The target was a GrpB-like predicted nucleotidyltransferase (UPF0157 family) from Alphaproteobacteria.

Target sequence: MPVRIVPHDPRWTEAFASEACALRRALGPTASGIHHIGSTAIPGIRAKPIIDILIETPALDELASRTSGMRALGYEAMGAFGIPGRLYYRKETPDGVRTHHVHAFAQGSEHARRHLAFRDYLIAHPEIARTYSDLKVALTQGGTTNADAYIDGKDPFIQRTEREALAWWLASRR

Starting nanobody, numbered sequentially along its chain: QVQLVESGGGLVQPGRSLRLSCAASGYISLSSLMAWYRQAPGKQRELVASIRYAGGIKYADSVKGRFTISRDNGKNTVYLQMNSLKPEDTAVYYCNVNRKSYWGQGTQVTVSS

All structures and binding effects below were computed rather than measured, and await experimental confirmation.

## Trial 1: R52Y and G56N

The CDR2 changes R52Y and G56N in the binder left predicted binding essentially as it was. Tyr52 lay against the target's Ile151, as Arg52 had, but could not keep the salt bridge to Asp152, which suggested that this bridge was dispensable here. Asn56, like the glycine before it, only grazed the target's Phe81. The starting design remained the template, the best design so far on which further changes were made.

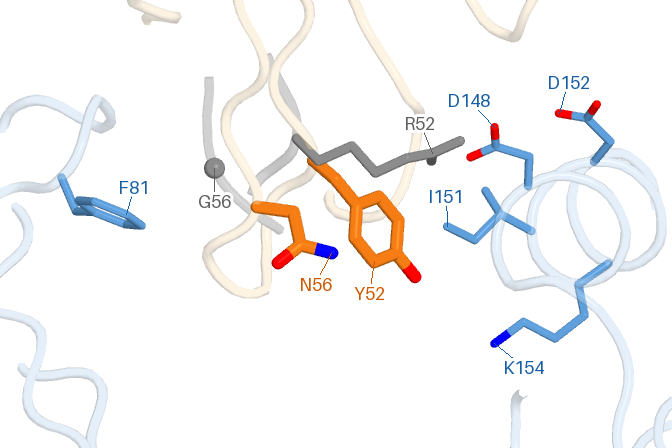
R52Y and G56N near target Phe81, Ile151 and Asp152, with old side chains in gray, new ones in orange and target residues in blue. Dashes in these pictures mark polar contacts in a single prediction; the description keeps to bonds found in a majority of the models.

## Trial 2: A54D and N98G

A54D in CDR2 and N98G in CDR3 made computed binding no different. Asp54 stayed, like alanine, at the fringe of the target's Tyr88 and His103. Gly98 gave up the asparagine's packing against target Asp155, which gained a hydrogen bond from the binder's Ser32, perhaps in compensation. Neither change was retained.

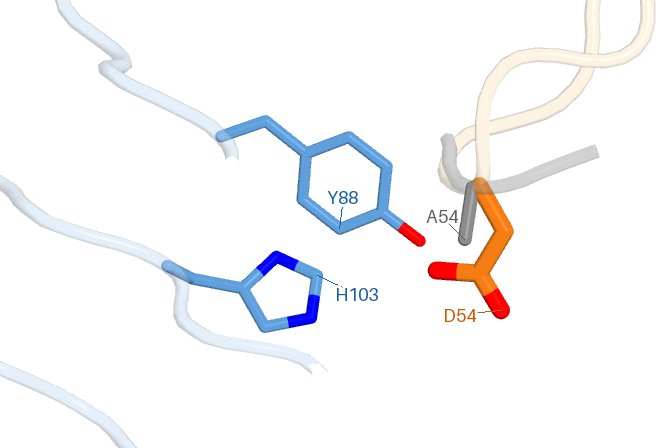
A54D beside target Tyr88 and His103.

## Trial 3: G55L and G56N

Carrying G55L and G56N in CDR2, the binder was predicted to bind more strongly than the template. Gly55 had made no lasting contact, whereas Leu55 rested against the target's Ile151; position 56 still only brushed target Phe81. Pairing two aliphatic side chains shields both from water and plausibly explained the gain, although G55L was not tested alone. Both changes entered the template.

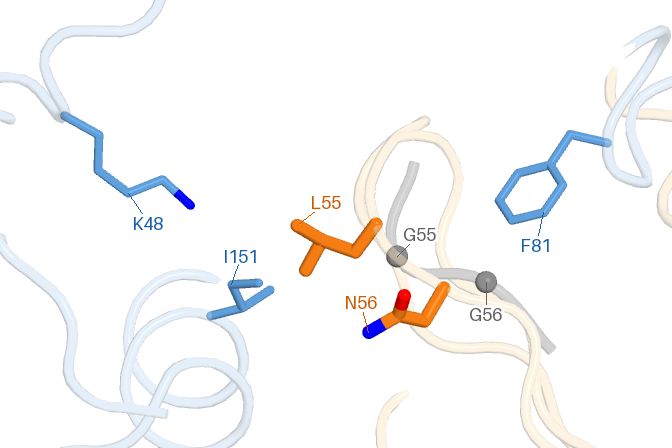
G55L and G56N with target Lys48, Phe81 and Ile151.

## Trial 4: Y27V and Y102F

The changes Y27V in CDR1 and Y102F in CDR3 greatly weakened predicted binding. Tyr27 had hydrogen-bonded to the target's Arg114 and Glu162 while lying against both and against Arg163. Valine, short and without a hydroxyl, reached only Arg163. Position 102 made no persistent contact in either form, so the loss of Tyr27 was the likelier cause, and new CDR1 hydrogen bonds to target Asp155 did not make up the deficit. The template was kept.

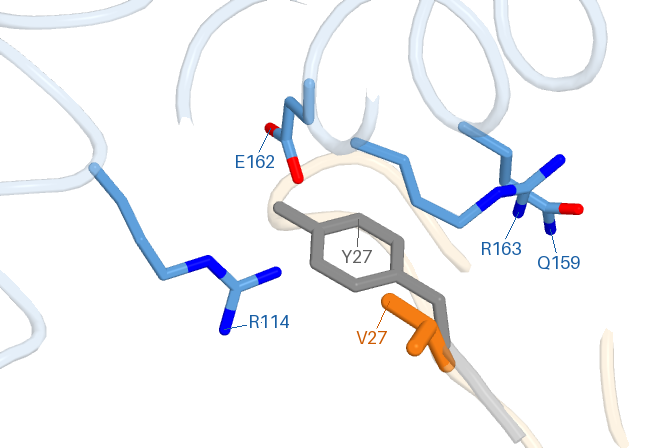
Y27V among target Arg114, Gln159, Glu162 and Arg163.

## Trial 5: R52K and I57Y

R52K and I57Y, both in CDR2, made modelled binding far weaker. In the template, Arg52 formed salt bridges with the target's Asp148 and Asp152, and Ile57 leaned on target Phe81. The variant could not be placed reliably, so its contacts were unknown. Lysine keeps the charge but lacks arginine's broad guanidinium group, and tyrosine may have been too bulky at position 57. Both changes were discarded.

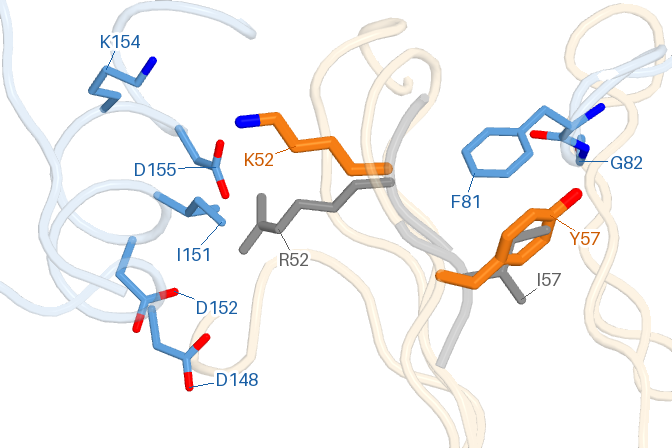
R52K and I57Y near target Phe81, Asp148, Ile151 and Asp152.

## Trial 6: S29N, L55G, K58N and N98G

With S29N, L55G, K58N and N98G spread over its three CDRs, the binder formed a much weaker predicted interaction than the template. No dependable binding geometry emerged. Previously, Ser29 had met the target's Ile158 and Gln159, Leu55 its Ile151 and Asn98 its Asp155, while Lys58 had paired with its Asp148. Removing a hydrophobic contact and a salt bridge together could have been costly, but no single change could be blamed, and none was kept.

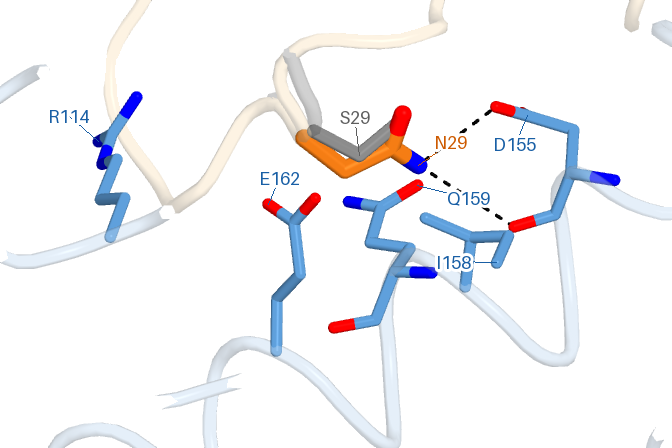
S29N beside target Ile158, Gln159 and Glu162.

## Trial 7: N56S and N98G

The changes N56S in CDR2 and N98G in CDR3 strengthened predicted binding. Position 56 remained marginal to the target's Phe81. As in trial 2, Gly98 largely withdrew from target Asp155 and the binder's Ser32 hydrogen-bonded to it, possibly because the carboxylate had become more accessible. The binder's Arg52 and Leu55 also gained packing against target Asp148 and Ala147, respectively, although its Arg99 lost a salt bridge to Asp148. Since N98G had brought no gain in earlier combinations, the benefit could be assigned only to the pair, which joined the template.

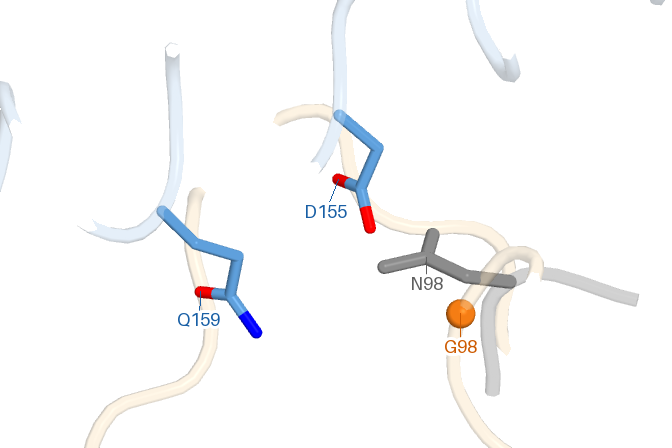
N98G with target Asp155 and Gln159.

## Trial 8: A54S and S101G

A54S in CDR2 and S101G in CDR3 made computed binding weaker. Ser54 preserved the alanine's backbone hydrogen bond to the target's Tyr88, and position 101 had no stable contact before or after. The binder's Ser29 even gained a hydrogen bond to target Gln159. The contacts did not explain the decline, and the template stood.

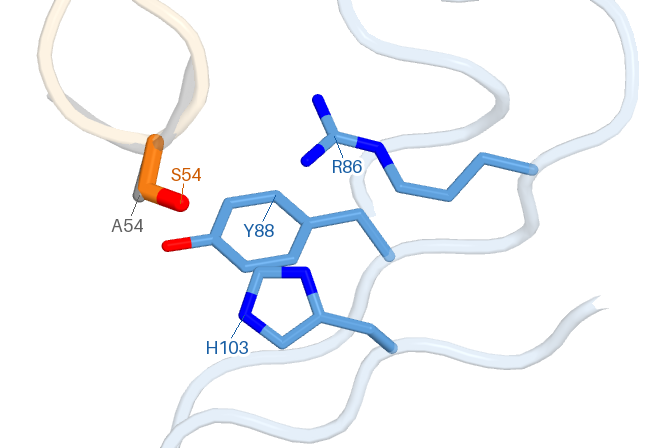
A54S near target Arg86, Tyr88 and His103.

## Trial 9: I28L, L55R, S56F and I57P

Carrying I28L in CDR1 and L55R, S56F and I57P in CDR2, the binder was expected to bind more weakly than the template. Arg55 abandoned the leucine's hydrophobic site on the target's Ala147 and Ile151 and joined Phe56 against target Phe81, which Pro57 no longer reached. The binder shifted, and its residues 27 and 28 lost their hydrogen bonds to target Arg114. The new loop contacts apparently did not repay these losses, and the variant was set aside.

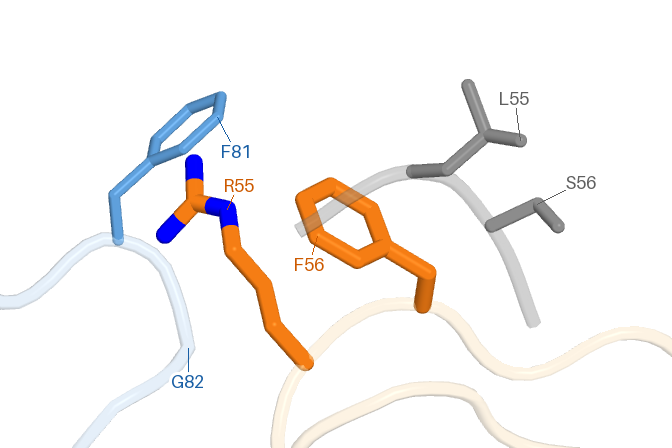
L55R and S56F near target Phe81 and Gly82, with the old binder superimposed on the new pose.

## Trial 10: L30M, S31F, M34R and A54S

The CDR1 changes L30M, S31F and M34R, together with A54S in CDR2, strengthened modelled binding. Whereas Ser31 had only skimmed the surface, Phe31 settled against the target's His115, Ile158 and Glu162. The flexible Met30 kept the leucine's contacts with target Arg114 and His115 and extended to His111. Arg34 made no sustained contact, and Ser54 lost the backbone hydrogen bond to target Tyr88. Fuller packing against the target's helices was therefore the most plausible explanation, and all four changes were carried forward.

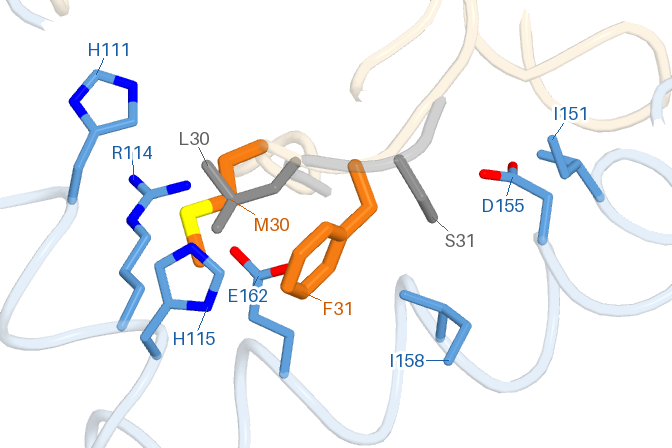
L30M and S31F among target His111, Arg114, His115, Ile158 and Glu162.

## Trial 11: L33Y and Y53V

L33Y in CDR1 and Y53V in CDR2 made predicted binding much weaker, with no trustworthy placement of the binder. Tyr53 had nestled among the target's Ile83, His103 and His115, hydrogen-bonding to His115 and, through its backbone, to Arg86. Valine probably could not span this site, although enlarging Leu33, which lay just within reach of target Asp152, may also have contributed. The template was unchanged.

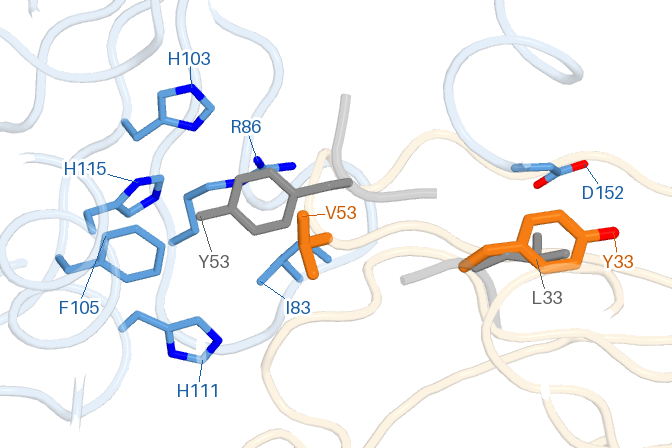
Y53V and L33Y near target Ile83, His103, His115 and Asp152, with the variant superimposed on the earlier design's pose.

## Trial 12: S54G and Y102N

With S54G in CDR2 and Y102N in CDR3, the binder's computed interaction was weaker than the template's. Both positions were peripheral: Gly54 stayed loosely beside the target's Phe81 and Tyr88, and Asn102 lost the tyrosine's faint contact with target Gln159. The effect may have been indirect, since, amid gains and losses elsewhere, the binder's Ser101 lost its hydrogen bond to target Asp155 and its Arg71 left target Pro84. Neither change was adopted.

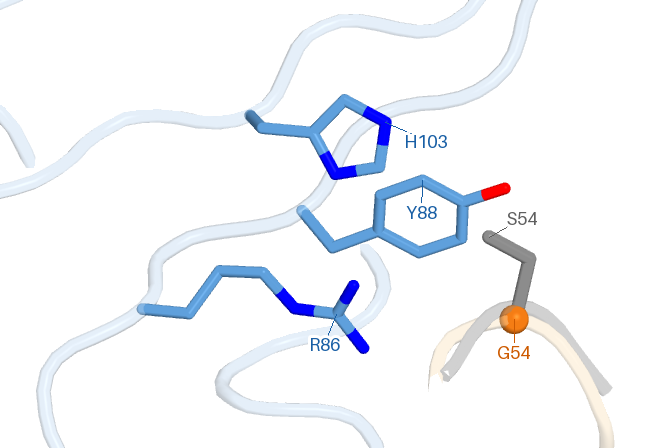
S54G beside target Arg86, Tyr88 and His103.

## Trial 13: S29Y and L55Y

The changes S29Y in CDR1 and L55Y in CDR2 sharply weakened predicted binding. Tyr29 touched the target's Ile158 but forfeited the serine's hydrogen bonds to Gln159 and Glu162, while Tyr55 lost the leucine's hold on target Ala147 and Ile151. The binder moved, loosening CDR1 contacts with target Arg114 and Arg163, as though one or both rings were too large for their sites. The template was retained.

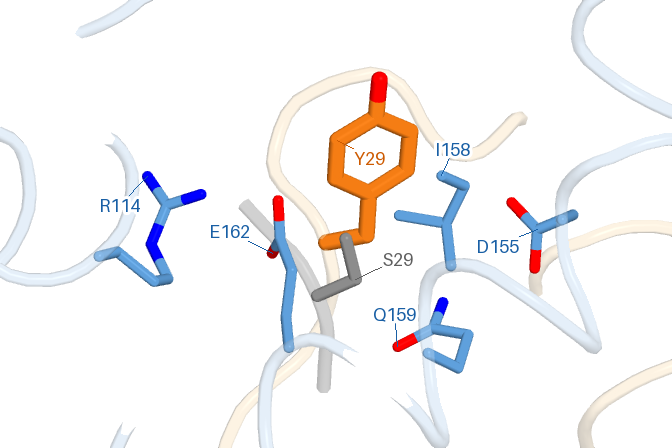
S29Y with target Arg114, Ile158, Gln159 and Glu162.

## Trial 14: F31L, S54Y, I57Q and S101D

F31L, S54Y, I57Q and S101D, involving all three CDRs, made modelled binding far weaker. Leu31 kept only the target's Ile158 from the surface that phenylalanine had covered. Asp101 replaced the serine's hydrogen bond to target Asp155 with a nearby like charge, which was presumably repulsive. Tyr54 gained packing against target His103 and Gln57 a hydrogen bond to the backbone of target Phe81, but these apparently counted for less, and the set was dropped.

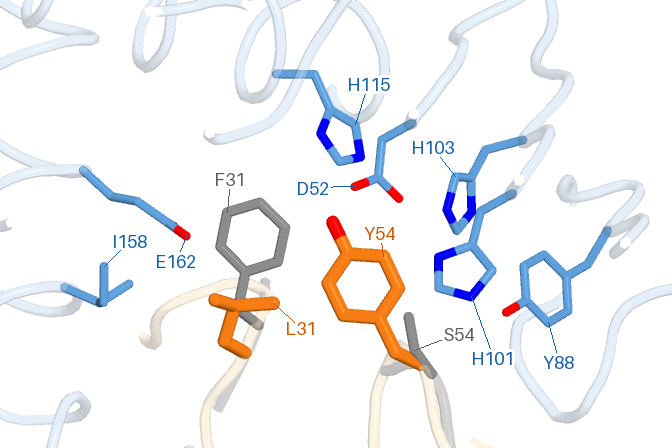
F31L and S54Y near target Tyr88, His103, His115, Ile158 and Glu162.

## Trial 15: S56N and S101G

Carrying S56N in CDR2 and S101G in CDR3, the binder formed a predicted interaction that roughly matched the template's. Asn56 sat more closely against the target's Phe81 than serine had, while Gly101 lost the hydrogen bond to target Asp155. Either the effects offset each other or neither mattered much. The template stayed as it was.

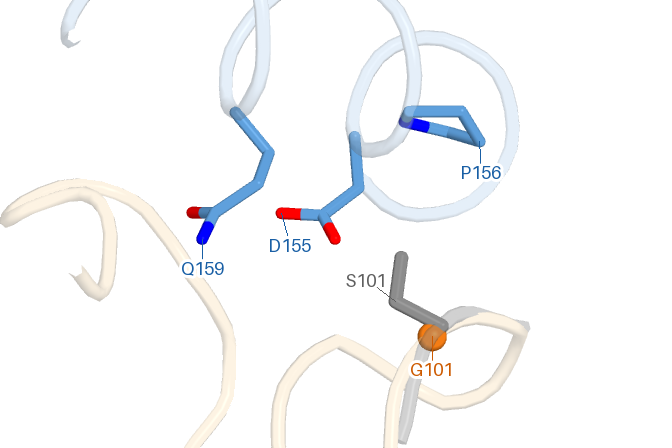
S101G beside target Asp155, Pro156 and Gln159.

## Trial 16: M30L and F31S

The CDR1 reversions M30L and F31S greatly weakened computed binding. Leu30 kept only a glancing contact with the target's His111, and Ser31 held none, so the pair's packing against target Arg114, His115, Ile158 and Glu162 disappeared. Because the binder's Arg34 and Ser54 remained, this variant showed that Met30 and Phe31 mattered as a pair, without separating their contributions. The reversions were not kept.

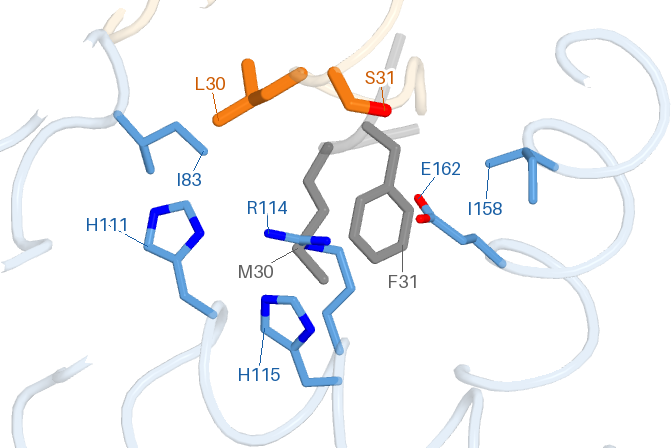
M30L and F31S among target His111, Arg114, His115, Ile158 and Glu162.

## The resulting design

The best design was that of trial 10. It differed from the start by L30M, S31F, M34R, A54S, G55L, G56S and N98G, and was predicted to bind far better, with a confidently modelled interface.

Final sequence: QVQLVESGGGLVQPGRSLRLSCAASGYISMFSLRAWYRQAPGKQRELVASIRYSLSIKYADSVKGRFTISRDNGKNTVYLQMNSLKPEDTAVYYCNVGRKSYWGQGTQVTVSS

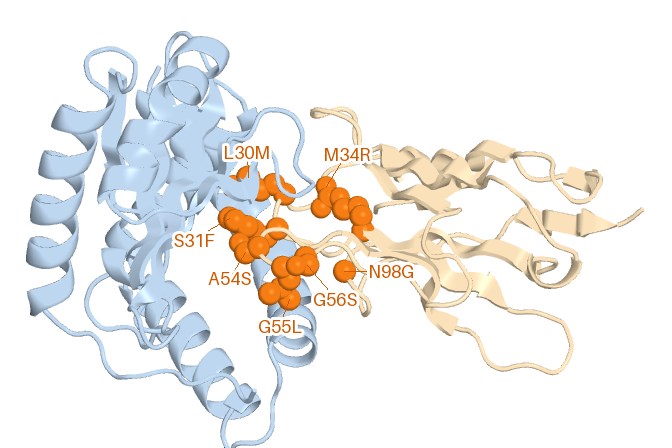
The whole final complex, with the target in pale blue, the binder in pale orange and side chains that differ from the start as orange spheres.

The predictions favored a binder whose CDR1 covered the target's helical surface around Arg114, His115, Ile158 and Glu162. This called for a ring able to hydrogen-bond at binder position 27, a small polar residue at 29, and a flexible hydrophobic side chain beside an aromatic one at 30 and 31. In CDR2, they favored Tyr53 among the target's Ile83, His103 and His115, and an aliphatic Leu55 on its Ala147 and Ile151. The binder's Arg52 and Lys58 complemented the acidic target residues Asp148 and Asp152, although an early variant tolerated tyrosine at 52. Near target Asp155, the favored binder residues were small and neutral, as with Ser32, Gly98 and Ser101.

The predictions disfavored variants that shrank the binder's aromatic residues at 27, 31 or 53, enlarged Ser29, replaced Leu55 with glycine, arginine or tyrosine, or placed a negative charge beside target Asp155. Because changes always came in combination, each of these single-position preferences remained an inference.